Researcher: The target is a hemerythrin-like iron-binding protein from Magnetospirillum magnetotacticum, and the design is an 88-residue minibinder.

Target: MIDEQHRRLFALAGRLTLDASANDKDEAGGEAVLADLLDYTHSHFRDEEEFMRLIQYPGLRVHQQAHASIFAGVDQLLARMRTVDRQIMRREIGYFISEWLVRHVLHDDLQYTRYIRDQVMP

Starting binder: QKSFFKKLSKTYKLIYDFFLNQVKFYASEAKEIGVDDEEFIELIKKRDKLFKKIKEKGKDDDEVEAKILEIRSLLREIFRKIMKKLKQ

Predicted starting complex, target first:
């Protein structure tokens, strides 16, 4: 159910951006949403990589590197924005995650979906 | 099974629905915090034009993808306007 996982990821990302700008006074709440999103992202990536392995997708290693880059990017952003106002930091992180998610699904996941389509006879 | 072809179209729709909501939200936030310069007004006109094109329904995946990339660029510009205002 990769489609449902994508839907949930985008819903969590939307909550993160909305909470960062509209209802940000509970910092524990914003951190909890971020933690939920990252945890769910980890599970989603694991499921994708397992499926790519089962079908012997030749781009598996490149996909694994792309999956790892989101977490490295979040870490770098958190380190760079440690001294910035928390509301600004949360907005930057929310935007970075949203942008990365769409780029990843649009380019990386669709590439492997097209591979499957080309391998499976209609 | 043939659900792979349906999945590709559903994925594009999911992405542009998400970006449509993000653009709507950020444009509203920019207005609320007082972003009102001429550049922002032009971005809002671009948004309105783009929303009209998207309602015409993506006929194939390539056309939908091009629209998604256009929305992505618009979202980035609006977001940067917001962050600039907040850092004043």
């Amino acid at each position: 159910m990769i489609d449902e996982q994508h839907r949930r990821l985008f819903a969590l990302a939307g909550r993160l951006t909305l909470d960062a700008s509209a209802n940000d006074k509970d910092e524990a709440g914003g951190e909890a949403v971020l933690a939920d999103l990252l945890d769910y992202t980890h599970s989603h990536f694991r499921d994708e990589e397992e499926f790519m392995r089962l079908i012997q997708y030749p781009g598996l290693r490149v996909h694994q590197q792309a999956h790892a880059s989101i977490f490295a990017g979040v870490d770098q952003l958190l380190a760079r924005m440690r001294t910035v106002d928390r509301q600004i930091m949360r907005r930057e992180i929310g935007y970075f995650i949203s942008e990365w998610l769409v780029r990843h699904v649009l380019h990386d996941d669709l590439q492997y979906t097209r591979y499957i389509r080309d391998q499976v006879m209609p | 099974q043939k659900s792979f072809f349906k999945k590709l179209s559903k994925t594009y729709k999911l992405i542009y629905d998400f970006f449509l909501n993000q653009v709507k939200f950020y444009a509203s936030e920019a207005k609320e915090i007082g972003v009102d310069d001429e550049e922002f007004i032009e971005l809002i006109k671009k948004r309105d034009k783009l929303f009209k094109k998207i309602k015409e329904k993506g006929k194939d995946d390539d056309e939908v993808e091009a629209k998604i990339l256009e929305i992505r660029s618009l979202l980035r510009e609006i977001f940067r306007k917001i962050m600039k205002k907040l850092k004043q």

Where does it sit?

Modeller: On a helical face. Binder helix 1 crosses target F10, T17, V102 and L106, while helix 3 lies along target I88, R91, E92, Y95 and E99. Every structure and effect on binding here is a computed prediction, not a measurement.

Researcher: What does K7N+F25V+F79Y do?

Modeller: Predicted affinity is about level, so the start remains the baseline. Binder K7 originally touches target D3, F25 meets target L18, and F79 rests on target R91, E92 and Y95. The variant cannot be placed reliably, leaving its contacts unknown.

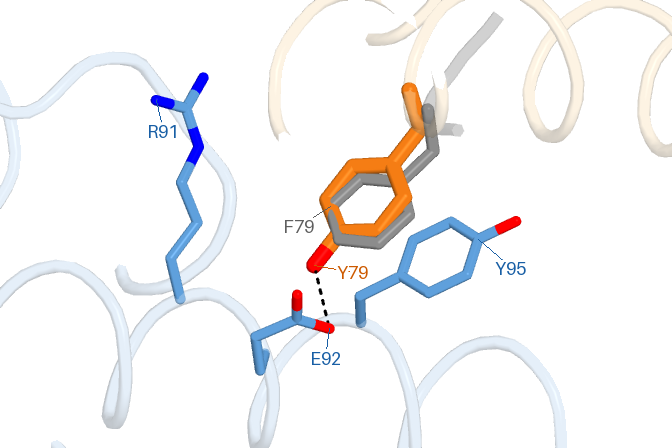
F79Y beside target R91, E92 and Y95, with the old side chain gray, the new one orange and target residues blue. Only one of the repeated predictions is pictured each time, with dashes for its possible hydrogen bonds; the description keeps to bonds found in a majority of the models.

Researcher: And K10S+I15V?

Modeller: A predicted gain, and the new baseline. In helix 1, K10 grazes target D3, whereas serine has no stable partner. The smaller V15 keeps target V102 and L106 but lets go of F10 and V105. These contacts don't explain the improvement.

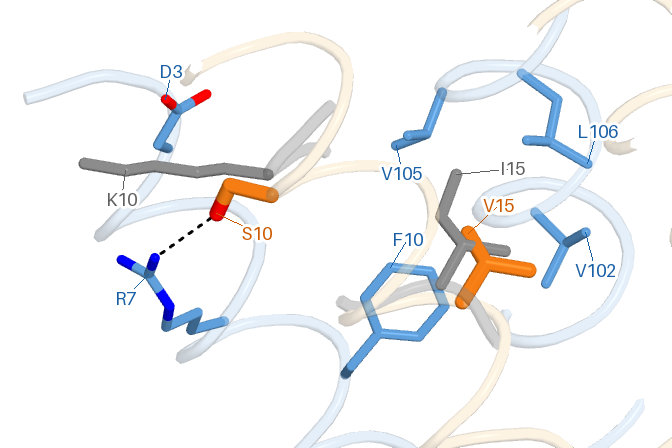
I15V and K10S with target D3, F10, V102, V105 and L106.

Researcher: What about F25N+D61I?

Modeller: It ranks better and is kept. Polar N25 touches target L18 as phenylalanine does, so a ring seems unnecessary there. In helix 3, I61 brushes target R114 where aspartate has no partner, and binder F4 also reaches R114. Neither replacement can be credited alone.

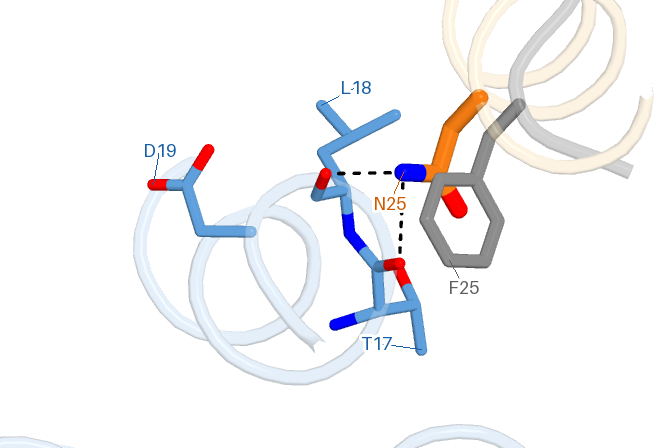
F25N beside target T17, L18 and D19.

Researcher: Then T11G+L14I?

Modeller: Predicted affinity rises, and both carry forward. Threonine sits against target V105, while glycine only skims V105, L106 and D109. I14 keeps leucine's contacts with target H6, R7 and F10 and adds D3. Binder S10 now hydrogen-bonds to D3 and V15 reaches F10, though F4 leaves target R114. Less bulk may let helix 1 settle closer.

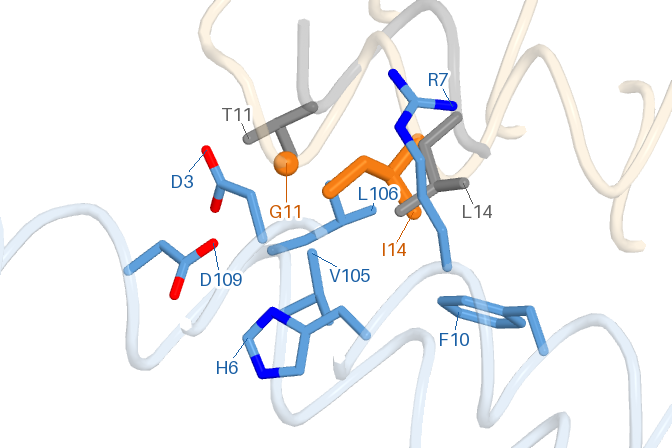
L14I and T11G with target D3, H6, R7, F10 and V105.

Researcher: How does V35I+K87R fare?

Modeller: It is predicted to be harmless, and the baseline stays. Loop position 35 has no lasting target contact either way. In helix 3, R87 keeps lysine's packing on target I88 without its salt bridge to E92, suggesting that bridge is dispensable.

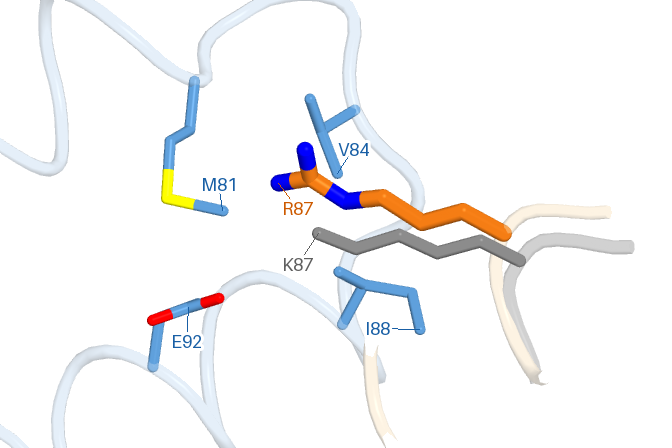
K87R beside target I88 and E92.

Researcher: What happens with D17N+Q22D?

Modeller: A large predicted loss. Neutral asparagine cannot reproduce binder D17's salt bridge to target R7. Aspartate also puts a charge where Q22 lightly touches target G14, T17 and L18, a possibly unwelcoming setting. The variant's placement is uncertain, so either explanation is tentative.

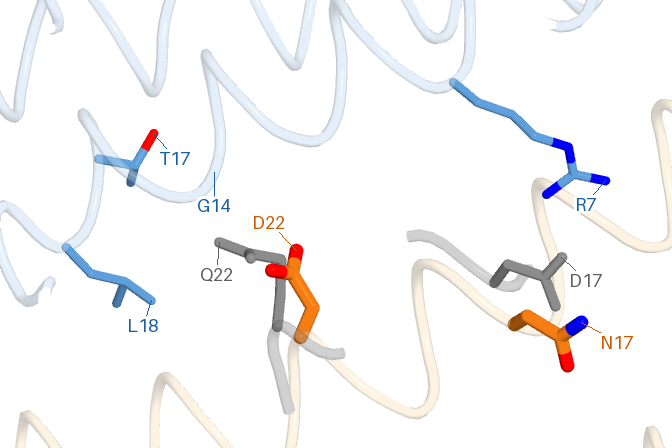
Q22D and D17N, laid onto the earlier design's pose, with target R7, G14, T17 and L18.

Researcher: And I14L+V15I?

Modeller: Restoring these starting residues ranks worse. L14 loses target D3, as does binder S10's hydrogen bond, and I15 trades target F10 for V105. The chemistry hardly changes, so shape probably matters here.

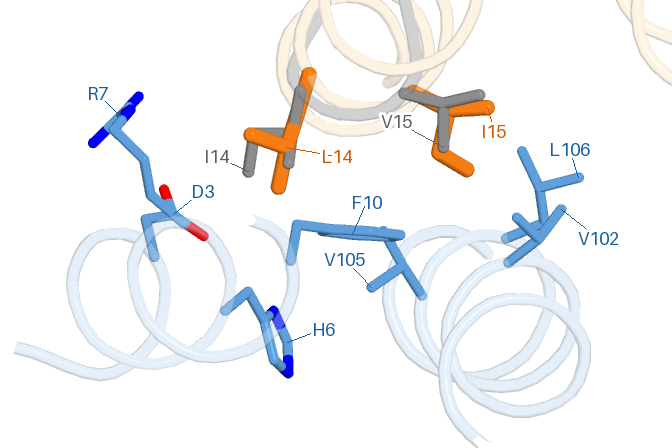
I14L and V15I with target D3, F10, V102 and V105.

Researcher: What about F18M+Y26T?

Modeller: Predicted affinity falls sharply. Both remove rings from helix 1: F18 lies against target F10 and S98, and Y26 against target T17 and L18. Flexible methionine and short threonine may cover those surfaces poorly, but no dependable pose emerges to check.

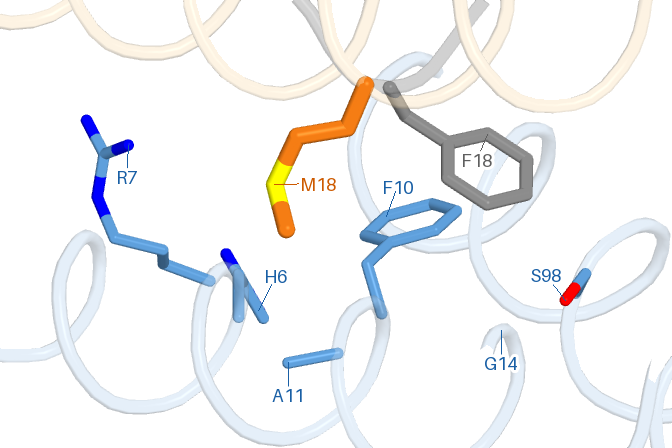
F18M beside target F10, G14 and S98.

Researcher: Then R76Q+F79E?

Modeller: This pair is predicted to be harmful. In helix 3, Q76 leaves target Y95 and swaps a salt bridge to E99 for a hydrogen bond. E79 keeps target Y95 but loses T17. Binder R80's bridge to target E92 also goes, as does K87's contact with I88. Adding negative charge near the target's glutamates may be the problem.

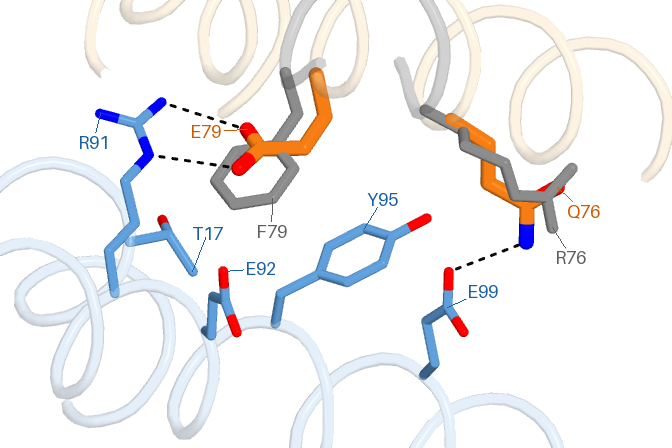
F79E and R76Q with target T17, E92, Y95 and E99.

Researcher: How about Q22A+L86F?

Modeller: It ranks far worse, without a trustworthy pose. Alanine removes the amide near target T17, while phenylalanine may crowd target I88 and R91, where binder L86 nestles. Either could be responsible.

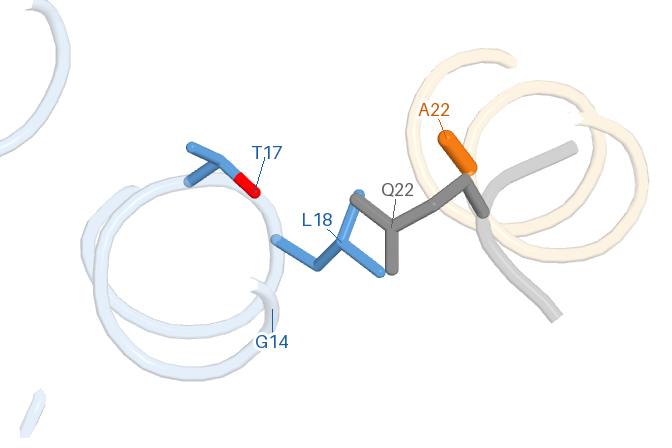
Q22A beside target G14, T17 and L18.

Researcher: What does A27T+E38K+L75V do?

Modeller: It brings a predicted gain and becomes the baseline. These positions, one per helix, have no consistent target contact before or after. Elsewhere, binder V15 picks up target V105 and F79 picks up R91. A shift within the binder could account for that, though the contacts show no direct cause.

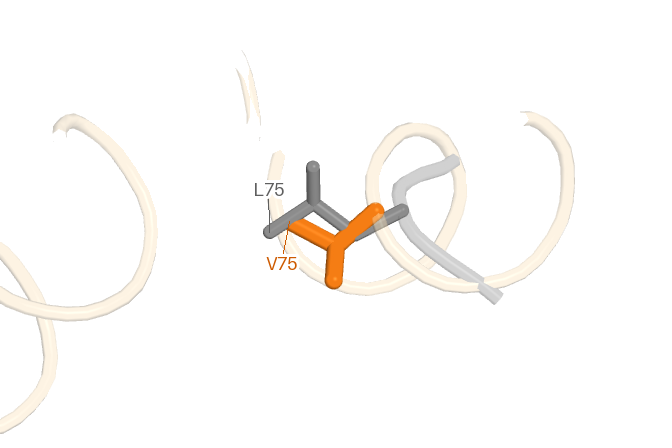
L75V, with no target residue close enough to be drawn.

Researcher: And K57M+K87R?

Modeller: Predicted affinity hardly moves, so neither is kept. Position 57, in helix 2, stays clear of the target. R87 again holds target I88 and gives up the E92 bridge at no evident cost.

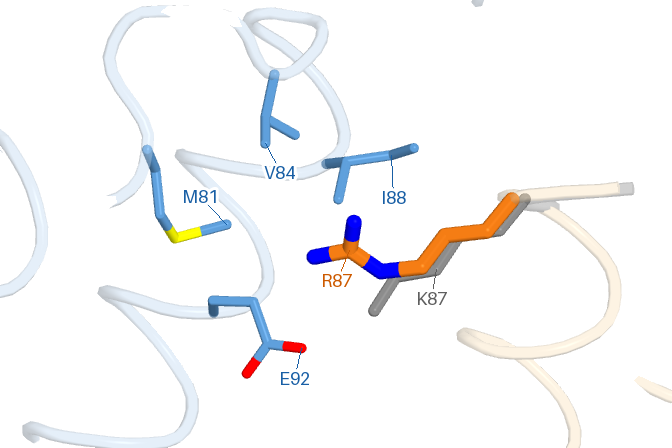
K87R with target I88 and E92.

Researcher: What about V35I+R72L?

Modeller: A predicted loss. Position 35 still has no partner. In helix 3, leucine avoids R72's like-charge approach to target R103, but merely touches target E99 instead of forming a salt bridge. Binder R76 now nears R103, and F79 leaves target T17. Since V35I appears in a harmless trial, R72L is the likelier cause.

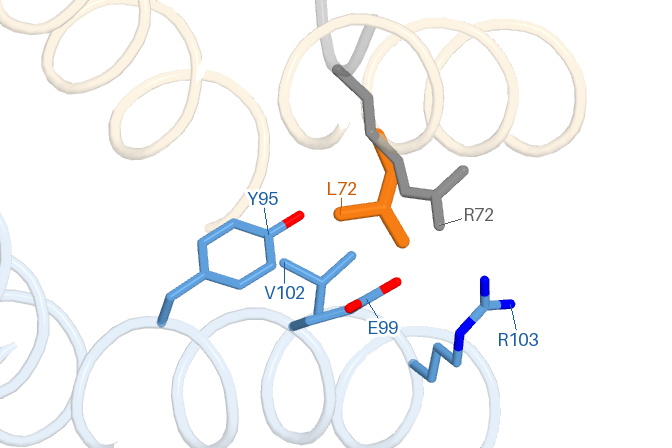
R72L beside target E99 and R103.

Researcher: Then F4H+M83F?

Modeller: Predicted affinity drops steeply. In helix 1, H4 loses phenylalanine's contact with target R114. In helix 3, F83 keeps target I88 and E92 but misses R91. Binder F79, R80 and L86 also lose contacts, hinting that a rigid ring fits less well than pliable methionine, although H4 may share the blame.

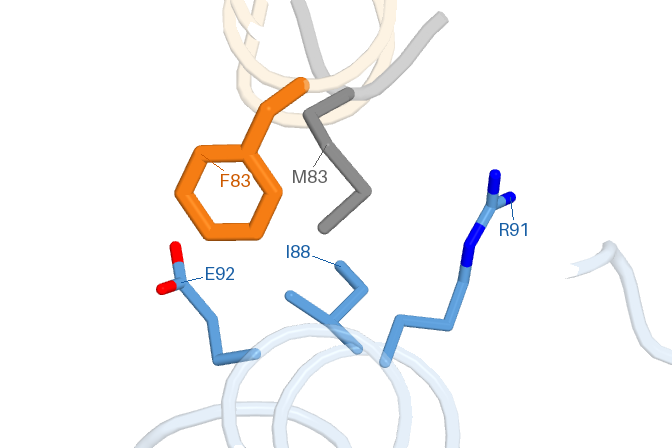
M83F beside target I88, R91 and E92.

Researcher: And E42N+R72L?

Modeller: This ranks much worse. Position 42, in helix 2, is off the interface with either residue. L72 touches target E99 and V102, but the salt bridge is again gone, and binder L86 leaves target R91. Extra greasy contact apparently cannot replace the charge pair, though the contacts don't clearly explain the deeper drop.

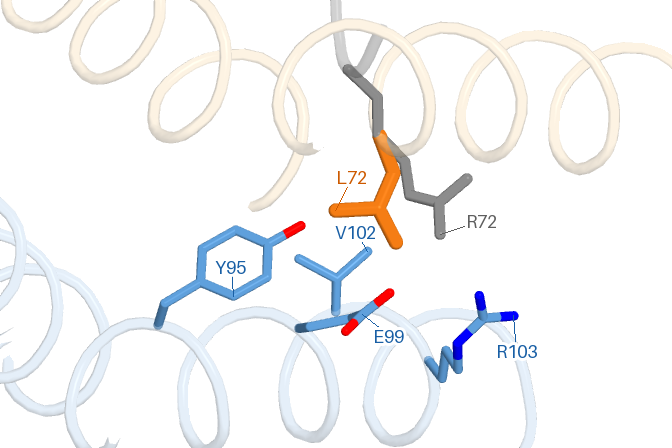
R72L with target E99, V102 and R103.

Researcher: What does Y26F+K57M+E65N give?

Modeller: It is predicted to be harmful. F26 still covers target T17 and L18, but lacks the hydroxyl that hydrogen-bonds to T17, and binder Q22's bond to T17 disappears too. Position 57 remains uninvolved, while N65 in helix 3 newly grazes target L106. The lost hydrogen bonds are a plausible cause.

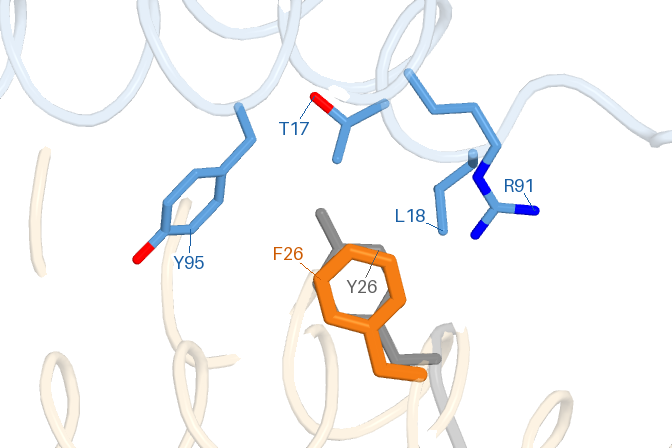
Y26F beside target T17 and L18.

Researcher: How about K7W+M83E?

Modeller: A heavy predicted loss, with no reliable placement. Tryptophan adds bulk where binder K7 has no regular partner. Glutamate replaces the methionine packed against target I88, R91 and E92, and might be repelled by E92. Their effects cannot be separated.

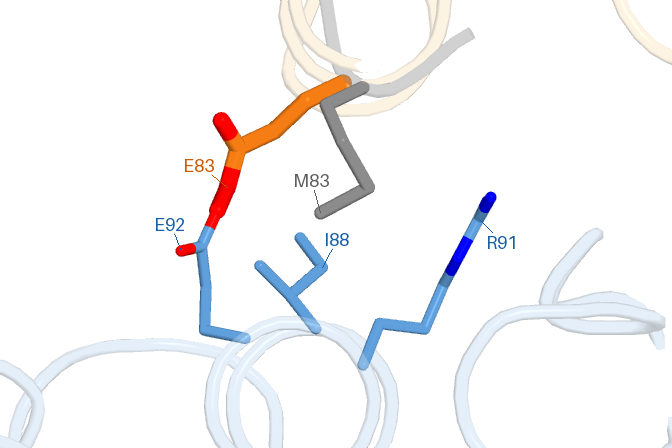
M83E beside target I88, R91 and E92.

Researcher: And R76K+I82V?

Modeller: The ranking is essentially unchanged, and so is the baseline. K76 keeps the positive charge and rests on target Y95, which arginine only brushes. V82 skims target R91 as isoleucine does, while binder F79 loses R91. These conservative helix 3 replacements seem tolerated.

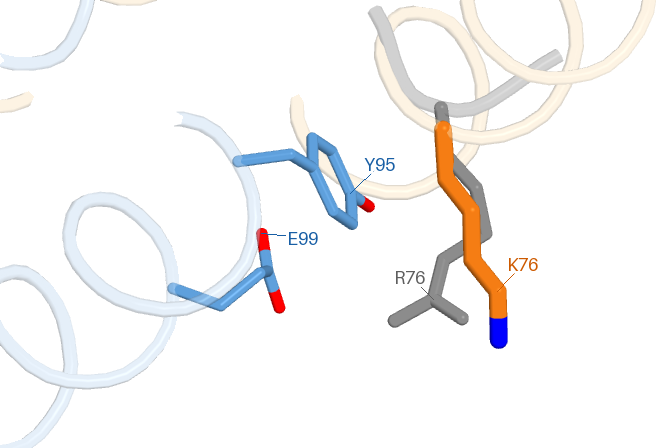
R76K beside target Y95 and E99.

Researcher: Which design comes out best?

Modeller: The one carrying K10S+T11G+L14I+I15V+F25N+A27T+E38K+D61I+L75V. It ranks far better than the start, with a confidently predicted interface.

Final binder: QKSFFKKLSSGYKIVYDFFLNQVKNYTSEAKEIGVDDKEFIELIKKRDKLFKKIKEKGKDIDEVEAKILEIRSLVREIFRKIMKKLKQ

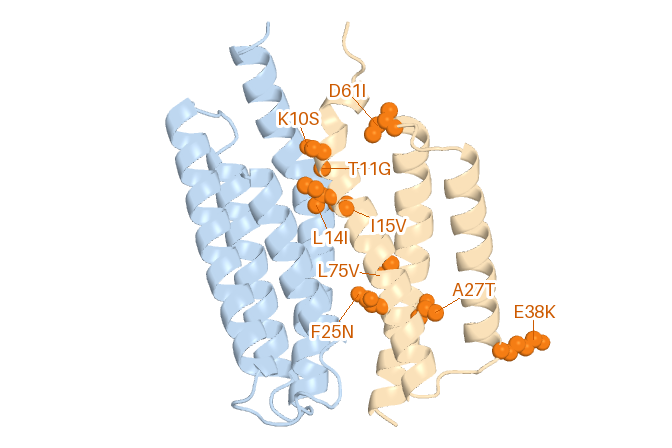
The final complex, target pale blue and binder pale orange, with side chains that differ from the start as orange spheres.

Researcher: What does this target want from a binder?

Modeller: Every trial combines replacements, so single positions are inferences. On helix 1, the predictions favor compact S10 and G11, with branched I14 and V15 against target F10 and the V102, V105 and L106 patch. They favor aromatic F18 beside target F10, and Q22 and Y26 hydrogen-bonding to target T17.

On helix 3, they favor positive R72 facing target E99, R80 facing E92, aromatic F79 on target Y95, and nonpolar, non-aromatic M83 and L86 against target I88 and R91. Lysine and arginine both appear acceptable at binder 76 and 87.

They disfavor acids at binder 22, 79 and 83, rings at 83 and 86, losing the rings at 18 and 26 or the hydroxyl at 26, and removing the charge at 17 or 72.